Side-chain choices for a minibinder against 7,8-dihydroneopterin aldolase

The surface this binder covered on 7,8-dihydroneopterin aldolase from Cyanophyceae had three parts: a short helix with an exposed leucine, neighbouring strands bearing aromatic side chains, and a proline-rich loop with backbone available for hydrogen bonding. All structures and binding outcomes here were computed, and none was measured.

Target sequence: MRDRLIVSGLRYYGYTGLDEAERALGQWFEVDFELWADLRPAALSGQLCDSLDYRSAVAGIAELVKSNQFVLIESLAEAIAEMVLRETGASKAKIRLTKCHPPIPELTGRVTVEIVRP

Starting minibinder, 94 residues: GIEKKEKEIKKLLKKLAPVVKKVDKLQAKGAEKYKKEIKKLLKKARPLIKKIAKLIKKIAPFVDIPEFGGQLWLIIGDNPDLKFILWEVLREVQ

The two are predicted to dock like this:
Amino acid sequence: MRDRLIVSGLRYYGYTGLDEAERALGQWFEVDFELWADLRPAALSGQLCDSLDYRSAVAGIAELVKSNQFVLIESLAEAIAEMVLRETGASKAKIRLTKCHPPIPELTGRVTVEIVRP
Amino acid sequence: GIEKKEKEIKKLLKKLAPVVKKVDKLQAKGAEKYKKEIKKLLKKARPLIKKIAKLIKKIAPFVDIPEFGGQLWLIIGDNPDLKFILWEVLREVQ
Repeated sequence: MRDRLIVSGLRYYGYTGLDEAERALGQWFEVDFELWADLRPAALSGQLCDSLDYRSAVAGIAELVKSNQFVLIESLAEAIAEMVLRETGASKAKIRLTKCHPPIPELTGRVTVEIVRP
Repeated sequence: GIEKKEKEIKKLLKKLAPVVKKVDKLQAKGAEKYKKEIKKLLKKARPLIKKIAKLIKKIAPFVDIPEFGGQLWLIIGDNPDLKFILWEVLREVQ
């Protein structure tokens, strides 16, 4: 299946980080995700029950980012992937998770982990 | 109480913002040329950042931290010298 539903630009304040001080202050995280599924059934029927429920995935992502203190962003990304696959029933998910303020003084950019699951 | 600490954080953020703005401006004009002035401003910013971080840590269990942590990040942005100060200070107040 090549059809995808893409949700991008999610931004939540979270506390995942390797450094204890990082977990205390927190920082902004950005999440983008893609879900693979056949989109034709919903398009043809016009029925919400035939569509991917990306709204529950968004709510779950918000809760995971806000309410958890993982050490590694890879762990948070994995939890997000597991949850969106379970909640939506998509055949595959791509998660892009960005730490907006990495605690590396010379790093003026951001750090992103991108995973595809299963 | 918590309300008093929240008011103090807001006051300190208001004091910090113009100091950081000056650092960013001078660095854009020429970091080496204005090295002494930038150093003085960073020295002024450090105790403000420390007070803010200390207060945020004290109220963290009781309030929505994103308001203040997020506001601090908005002011500091991606300035490497100020990021370094913030992370250094946070380790001191652990």

The binder worked mainly through its third and fourth helices. On helix 3, W73 lay against target Y13, L25, Q27 and H101 and hydrogen-bonded to the backbone of G26. Helix 4 stretched from the proline-rich loop to the short helix, with binder R91 forming a salt bridge to target D19. Every swap below was in the binder, and each design was built on and compared with the baseline, meaning the best design up to that point.

The first design was G70V/W87K. G70 on helix 3 had only grazed target Y13 and W28, while W87 on helix 4 had rested on target A21, E22 and P103. Judged against the starting baseline, the pair conferred diminished predicted binding. The variant could not be placed reliably on the target, and the effects of the two swaps could not be separated.

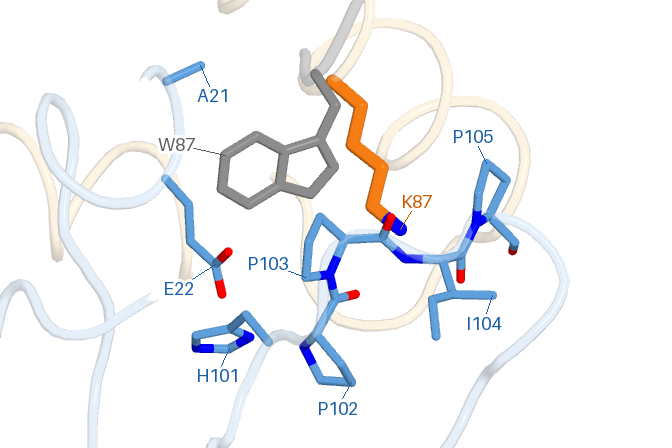
W87K laid onto the earlier pose near target A21, E22 and P103, with the old side chain gray, the new one orange and target residues blue. Only one of the repeated predictions is pictured each time, with dashes for its possible hydrogen bonds; the text counts only contacts that most of the models share.

Next came W87K alone, removing the same ring from target A21, E22 and P103. Bearing this swap, the binder was predicted to bind less strongly, again without a dependable pose. A flexible, charged lysine probably could not replace a broad ring spanning the target's helix and loop.

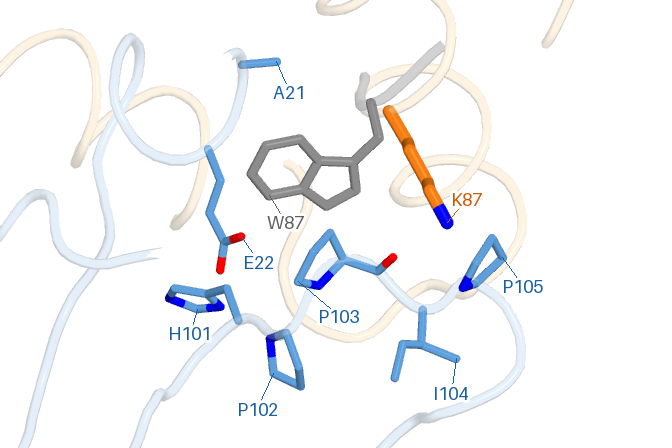
W87K overlaid on the earlier pose, with target A21, E22 and H101 through P105.

F84D changed a helix 4 phenylalanine that had leaned on target P105. Once it was introduced, the modelled interaction strengthened greatly, and this design became the baseline. D84 kept the P105 contact and added a hydrogen bond to the backbone of target E106, while binder K83 gained one to the backbone of target I104. A carboxylate can accept a hydrogen bond from a backbone amide, which likely suited this loop better than a phenyl ring did.

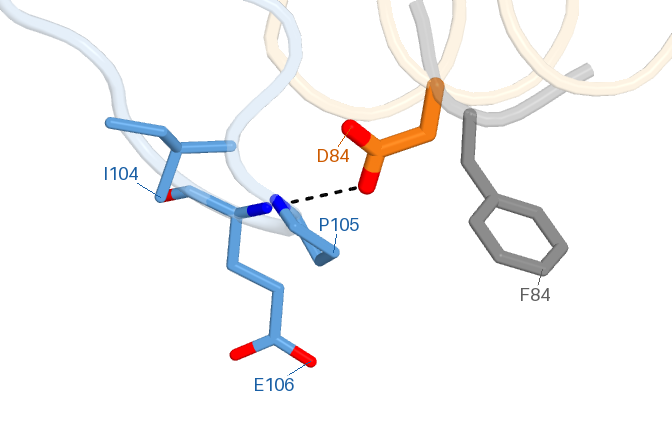
F84D beside target I104, P105 and E106.

L86F enlarged a helix 4 leucine that had sat against target L25. The prediction was that binding would weaken sharply if this swap went in. No trustworthy pose emerged, but the rigid ring may have been too bulky for a spot where two leucines had met.

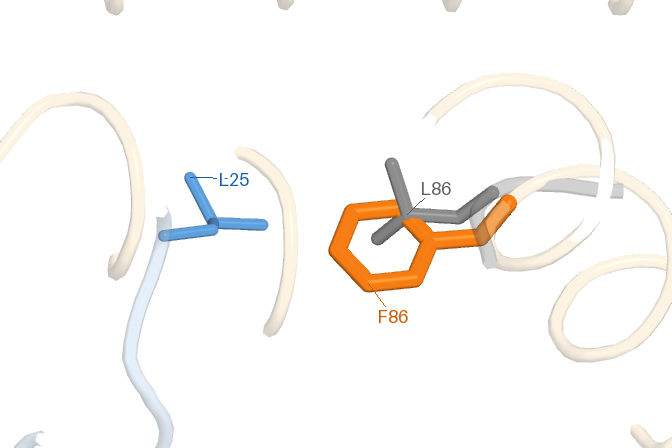
L86F superimposed on the earlier pose next to target L25.

K83T shortened the helix 4 lysine that had hydrogen-bonded to the backbone of target P102, I104 and L107. The variant's computed interaction lost strength against the baseline. T83 only brushed target H101, although the binder's G77 backbone gained a hydrogen bond to that histidine and W87 packed against it. Threonine presumably lacked the reach to replace lysine's bonds to the loop.

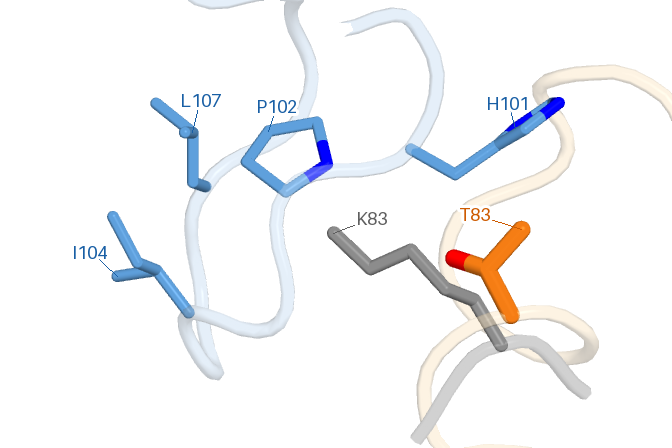
K83T with target H101, P102, I104 and L107.

P66Y/W87Y put tyrosines on both contact helices. P66 on helix 3 had touched target Y13, and W87 had covered target A21, E22 and P103 while hydrogen-bonding to the H101 backbone. Relative to the baseline, the pair conferred much poorer predicted binding. With no reliable pose, crowding at position 66 and loss of the tryptophan's fit were both possible causes.

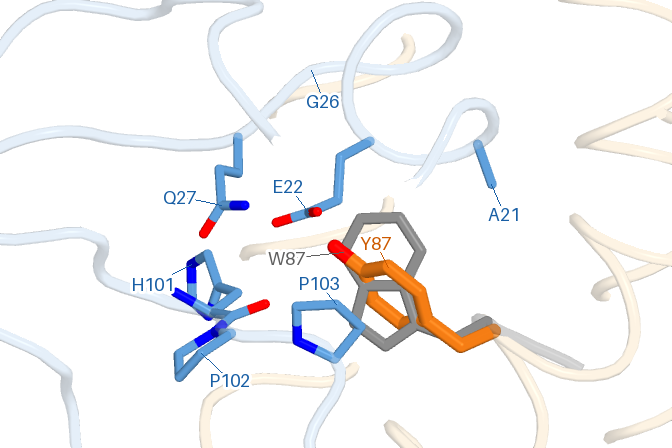
W87Y laid onto the earlier pose among target A21, E22, H101 and P103.

D84Y returned an aromatic ring to the position where aspartate had contacted target P105 and the E106 backbone. With this swap, the binder was expected to bind far less strongly. Y84 still met P105, but its backbone bond was gone, as was the one from binder K83 to target I104. Both phenylalanine and tyrosine had now trailed aspartate, suggesting that hydrogen bonding mattered more here than covering the proline.

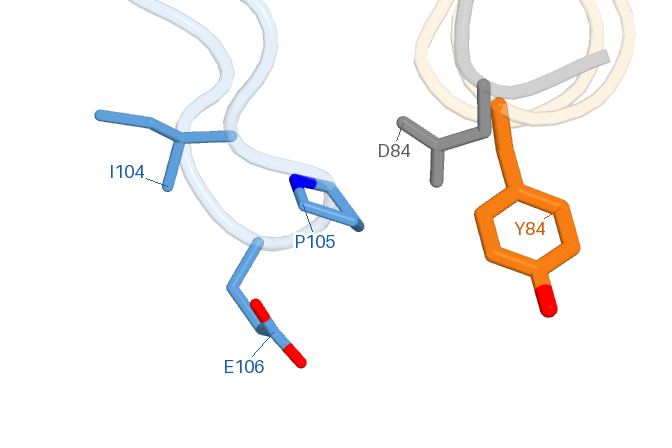
D84Y alongside target I104, P105 and E106.

L74D placed a charge on helix 3, where leucine had made no consistent target contact. With the aspartate in place, the predicted interaction strengthened, and the swap joined F84D in the baseline. D74 formed a salt bridge with target R11 and a hydrogen bond to target W28, while binder K83 and W87 both settled against target H101. The acid apparently engaged polar partners that leucine could not use.

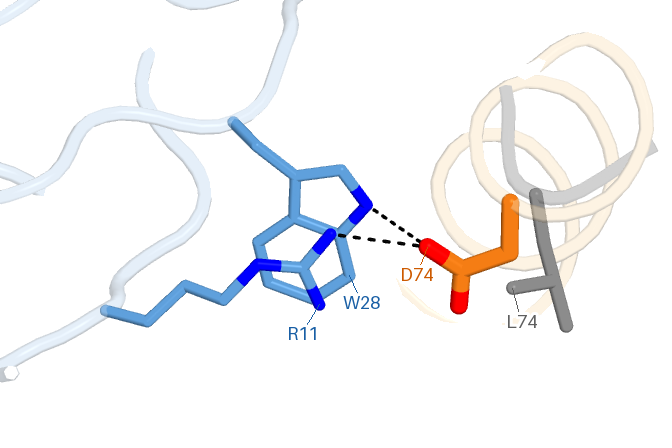
L74D with target R11 and W28.

L90T put a smaller, more polar residue on helix 4, where leucine had contacted target A21 and L25. The calculation indicated that binding would improve with this swap, and it was carried forward. T90 kept only A21, and binder I56 lost its contact with target L25, but binder W87 now reached target L25 and Q27, and binder P80 reached target E106. The smaller side chain may have let helix 4 seat itself more snugly.

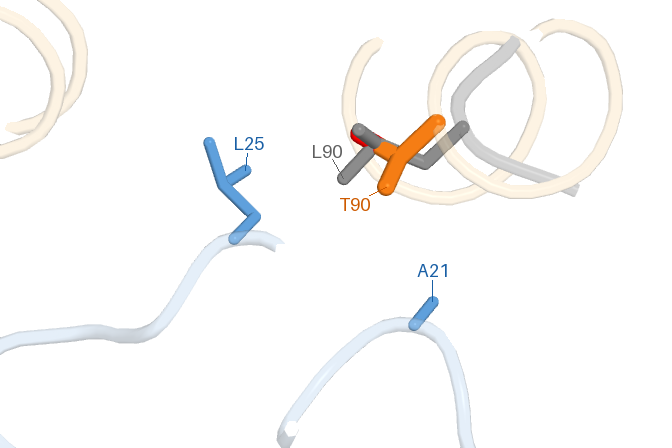
L90T facing target A21 and L25.

G69V/W87M changed a helix 3 glycine that had skimmed target Y13, along with the tryptophan that had contacted target A21, E22, L25, Q27, P103 and the H101 backbone. The modelled interaction lost a great deal of strength against the baseline. V69 met Y13 and L25, while M87 retained only A21, E22 and P103. Binder K83 gained a bond to the target L107 backbone, but binder G70 and D74 lost their hydrogen bonds to target W28, and the salt bridge to target R11 broke. Either swap could have shifted helix 3.

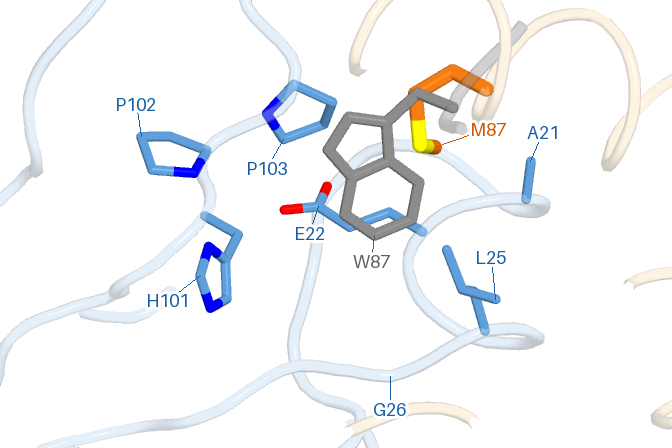
W87M among target A21, E22, L25, H101 and P103.

P66L/G69Y enlarged two helix 3 residues near target Y13, which the proline had packed against and the glycine had scarcely reached. Compared with the baseline, the pair conferred greatly diminished predicted binding. No convincing pose was obtained. Crowding around Y13 seemed plausible, though this design alone could not assign it to either swap.

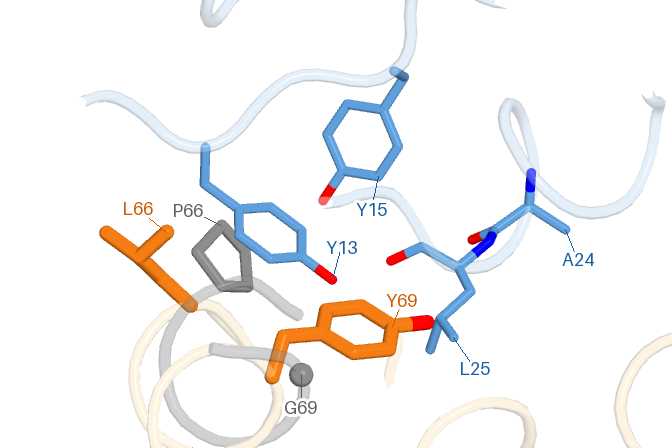
P66L and G69Y overlaid on the earlier pose near target Y13, Y15, A24 and L25.

Q94M changed the binder's last residue, a loop glutamine that had rested on target A24. Carrying methionine there, the binder was predicted to bind with about the same strength, so the baseline stood. M94 spread across target E20, A21 and A24, but the wider contact brought no clear benefit, perhaps because chain ends tend to be mobile.

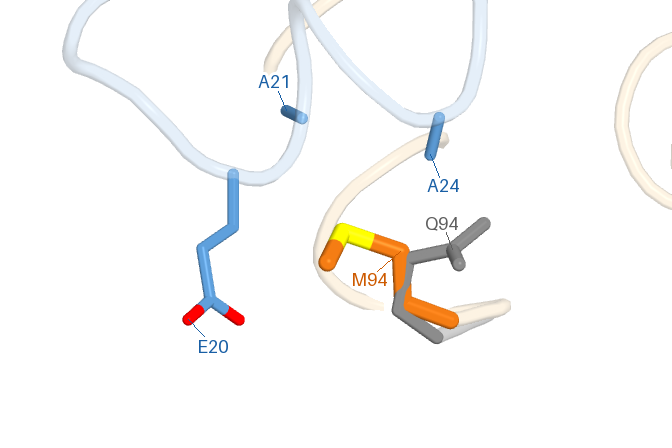
Q94M beside target E20, A21 and A24.

G69Y by itself replaced the glycine that had lightly touched target Y13. Once it was introduced, the computed interaction weakened. Y69 lay against target Y13 and L25. Binder W73 gained a hydrogen bond to Y13, K83 gained one to the target L107 backbone, and T90 reached L25, while binder P80 left target E106. These mostly added contacts did not explain the decline.

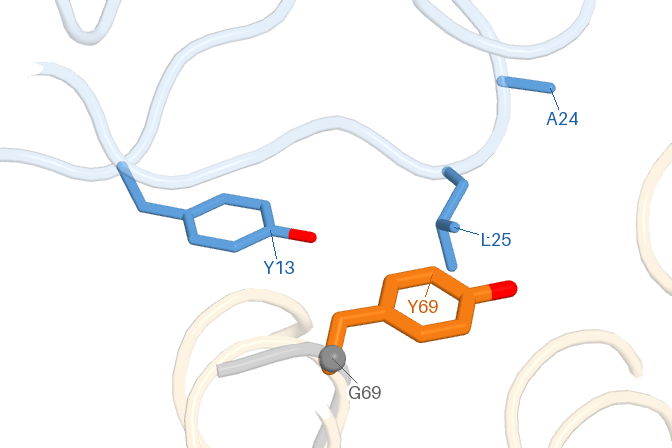
G69Y with target Y13, A24 and L25.

I65F/D74H altered two helix 3 positions. I65 had made glancing contact with target Y13, Y15, A24 and L25, and D74 had bonded to target R11 and W28. If both went in, binding was expected to weaken severely. The pose was too uncertain to read. A mostly neutral histidine would likely forfeit the salt bridge, but the bulkier phenylalanine could also have contributed.

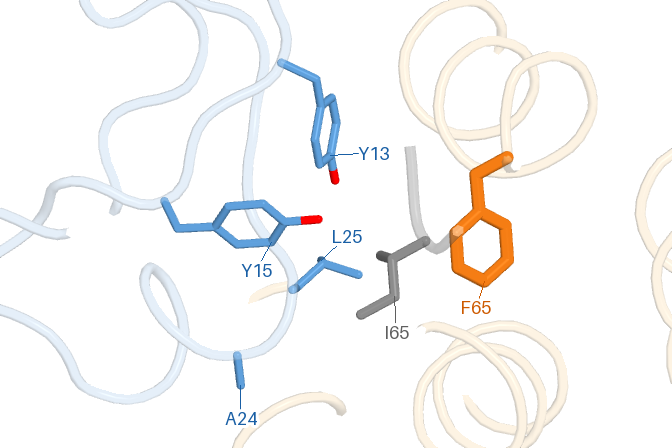
I65F superimposed on the earlier pose near target Y13, Y15, A24 and L25.

P66L alone replaced the proline lying against target Y13. This variant's predicted interaction fell far below the baseline in strength, with no reliable pose. The swap was thus enough to cause a large loss without G69Y, possibly because leucine needed more room than Y13 allowed.

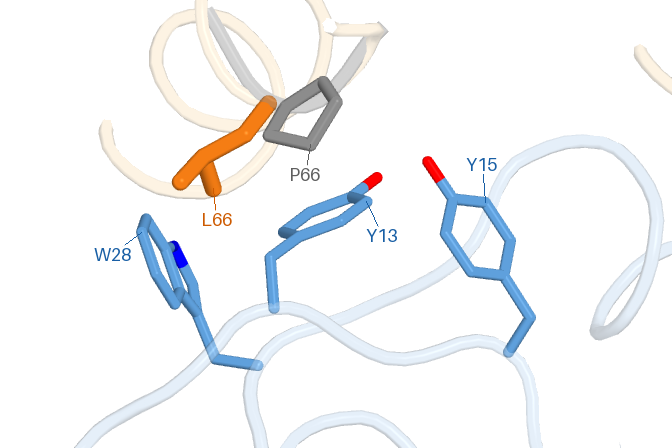
P66L laid onto the earlier pose with target Y13, Y15 and W28.

P66S/Q94M changed that same proline beside target Y13 and the terminal glutamine on target A24. Judged against the baseline, the pair conferred improved predicted binding, and both swaps were kept. S66 maintained the Y13 contact, M94 covered target E20, A21 and A24, and binder I56 on helix 2 returned to target L25. Since Q94M alone had been neutral, the gain probably came from serine or from the combination. A small residue at 66 may have fitted where leucine and tyrosine did not.

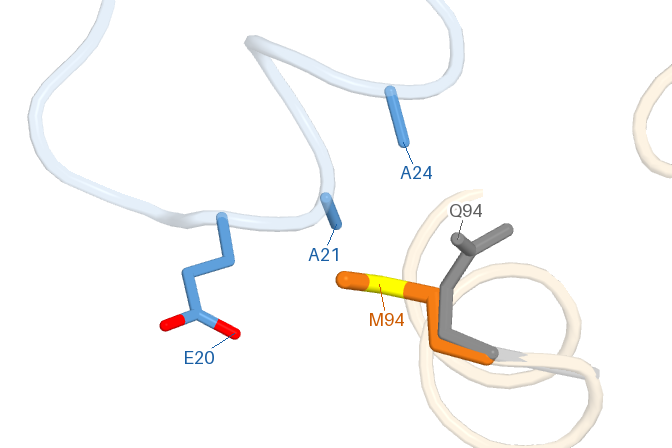
Q94M in the paired design, with target E20, A21 and A24.

G69W put the largest side chain where glycine had just grazed target Y13. Bearing it, the binder was predicted to bind much less strongly and could not be confidently positioned. Every design with a side chain at 69 had fared worse than its baseline, suggesting that helix 3 needed to approach the target closely there.

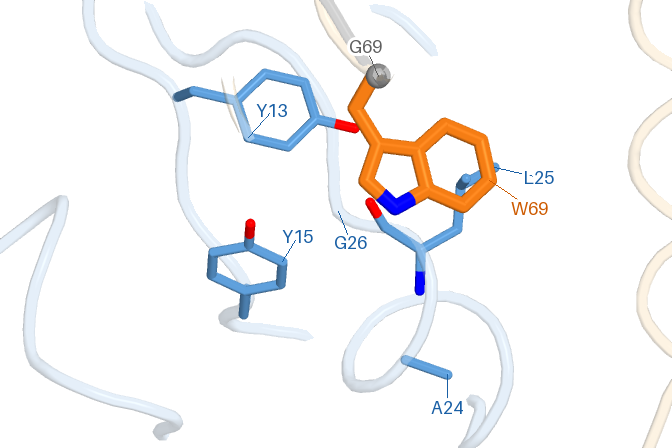
G69W overlaid on the earlier pose among target Y13, Y15, A24, L25 and G26.

P80H replaced a helix 4 proline that had rested against target E106 and T108. After the swap, the modelled interaction persisted essentially unaltered, and the baseline kept its proline. H80 touched the same residues, and binder K83 gained a bond to the target L107 backbone. This edge of the interface seemed to have room for either ring.

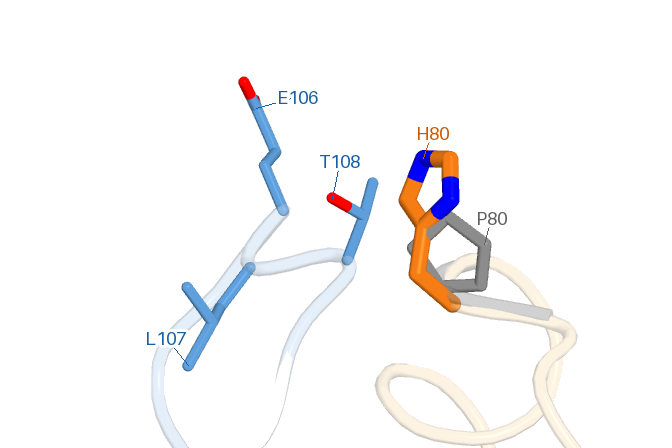
P80H next to target E106, L107 and T108.

L86V/M94G trimmed the leucine on target L25 and the methionine on target E20, A21 and A24. The prediction was that binding would stay about the same with both introduced, and neither was adopted. V86 hardly reached L25, and G94 made no lasting contact. The lost packing apparently contributed little, although offsetting effects could not be excluded.

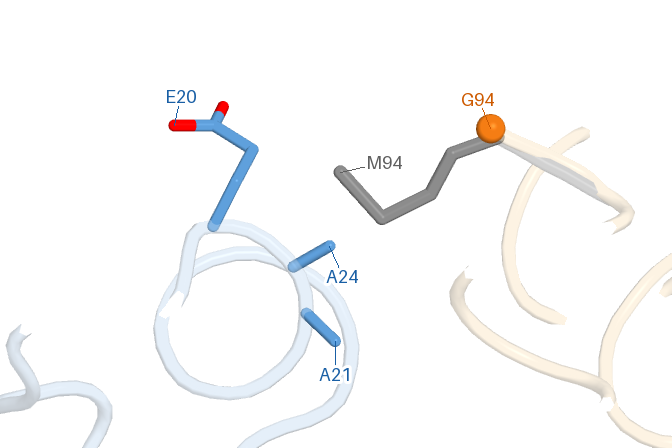
M94G with target E20, A21 and A24.

The best design overall was P66S/L74D/F84D/L90T/Q94M, which was predicted to bind far better than the start and had a confidently modelled interface.

Final sequence: GIEKKEKEIKKLLKKLAPVVKKVDKLQAKGAEKYKKEIKKLLKKARPLIKKIAKLIKKIAPFVDISEFGGQLWDIIGDNPDLKDILWEVTREVM

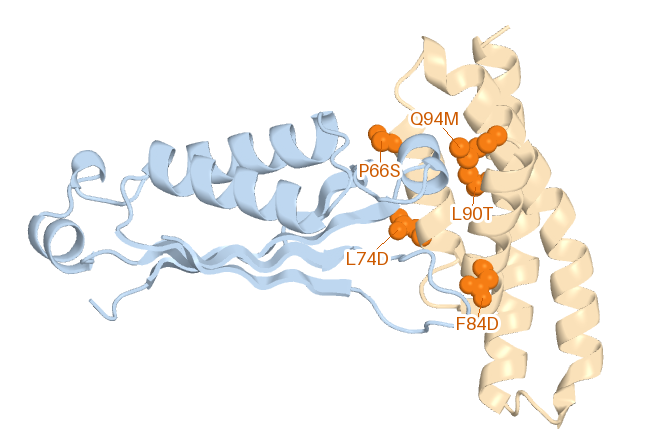
The whole final complex, with the target pale blue, the binder pale orange and side chains that differ from the start as orange spheres.

Taken together, the predictions favored an aromatic centre with polar contacts on either side. Binder W73, which was never varied, and W87 covered the region around target L25, Q27 and H101, and every design replacing W87 did worse. Along the target's proline-rich loop, the preference was for a long lysine at binder position 83 and a short aspartate at 84, both bonding to backbone. Another aspartate at 74 engaged target R11 and W28, while binder R91, also unvaried, paired with target D19.

Around those anchors, the predictions favored small binder residues: serine at 66 (tested only with M94), glycine at 69 and threonine at 90. Glycine at 70 bonded to target W28 through its backbone, though it was never changed alone. Positions 80 and 94 tolerated the alternatives tried. The choices to avoid were added bulk at 66 or 69 beside target Y13, phenylalanine at 86, an aromatic ring at 84, and a side chain at 83 too short to reach the target's loop.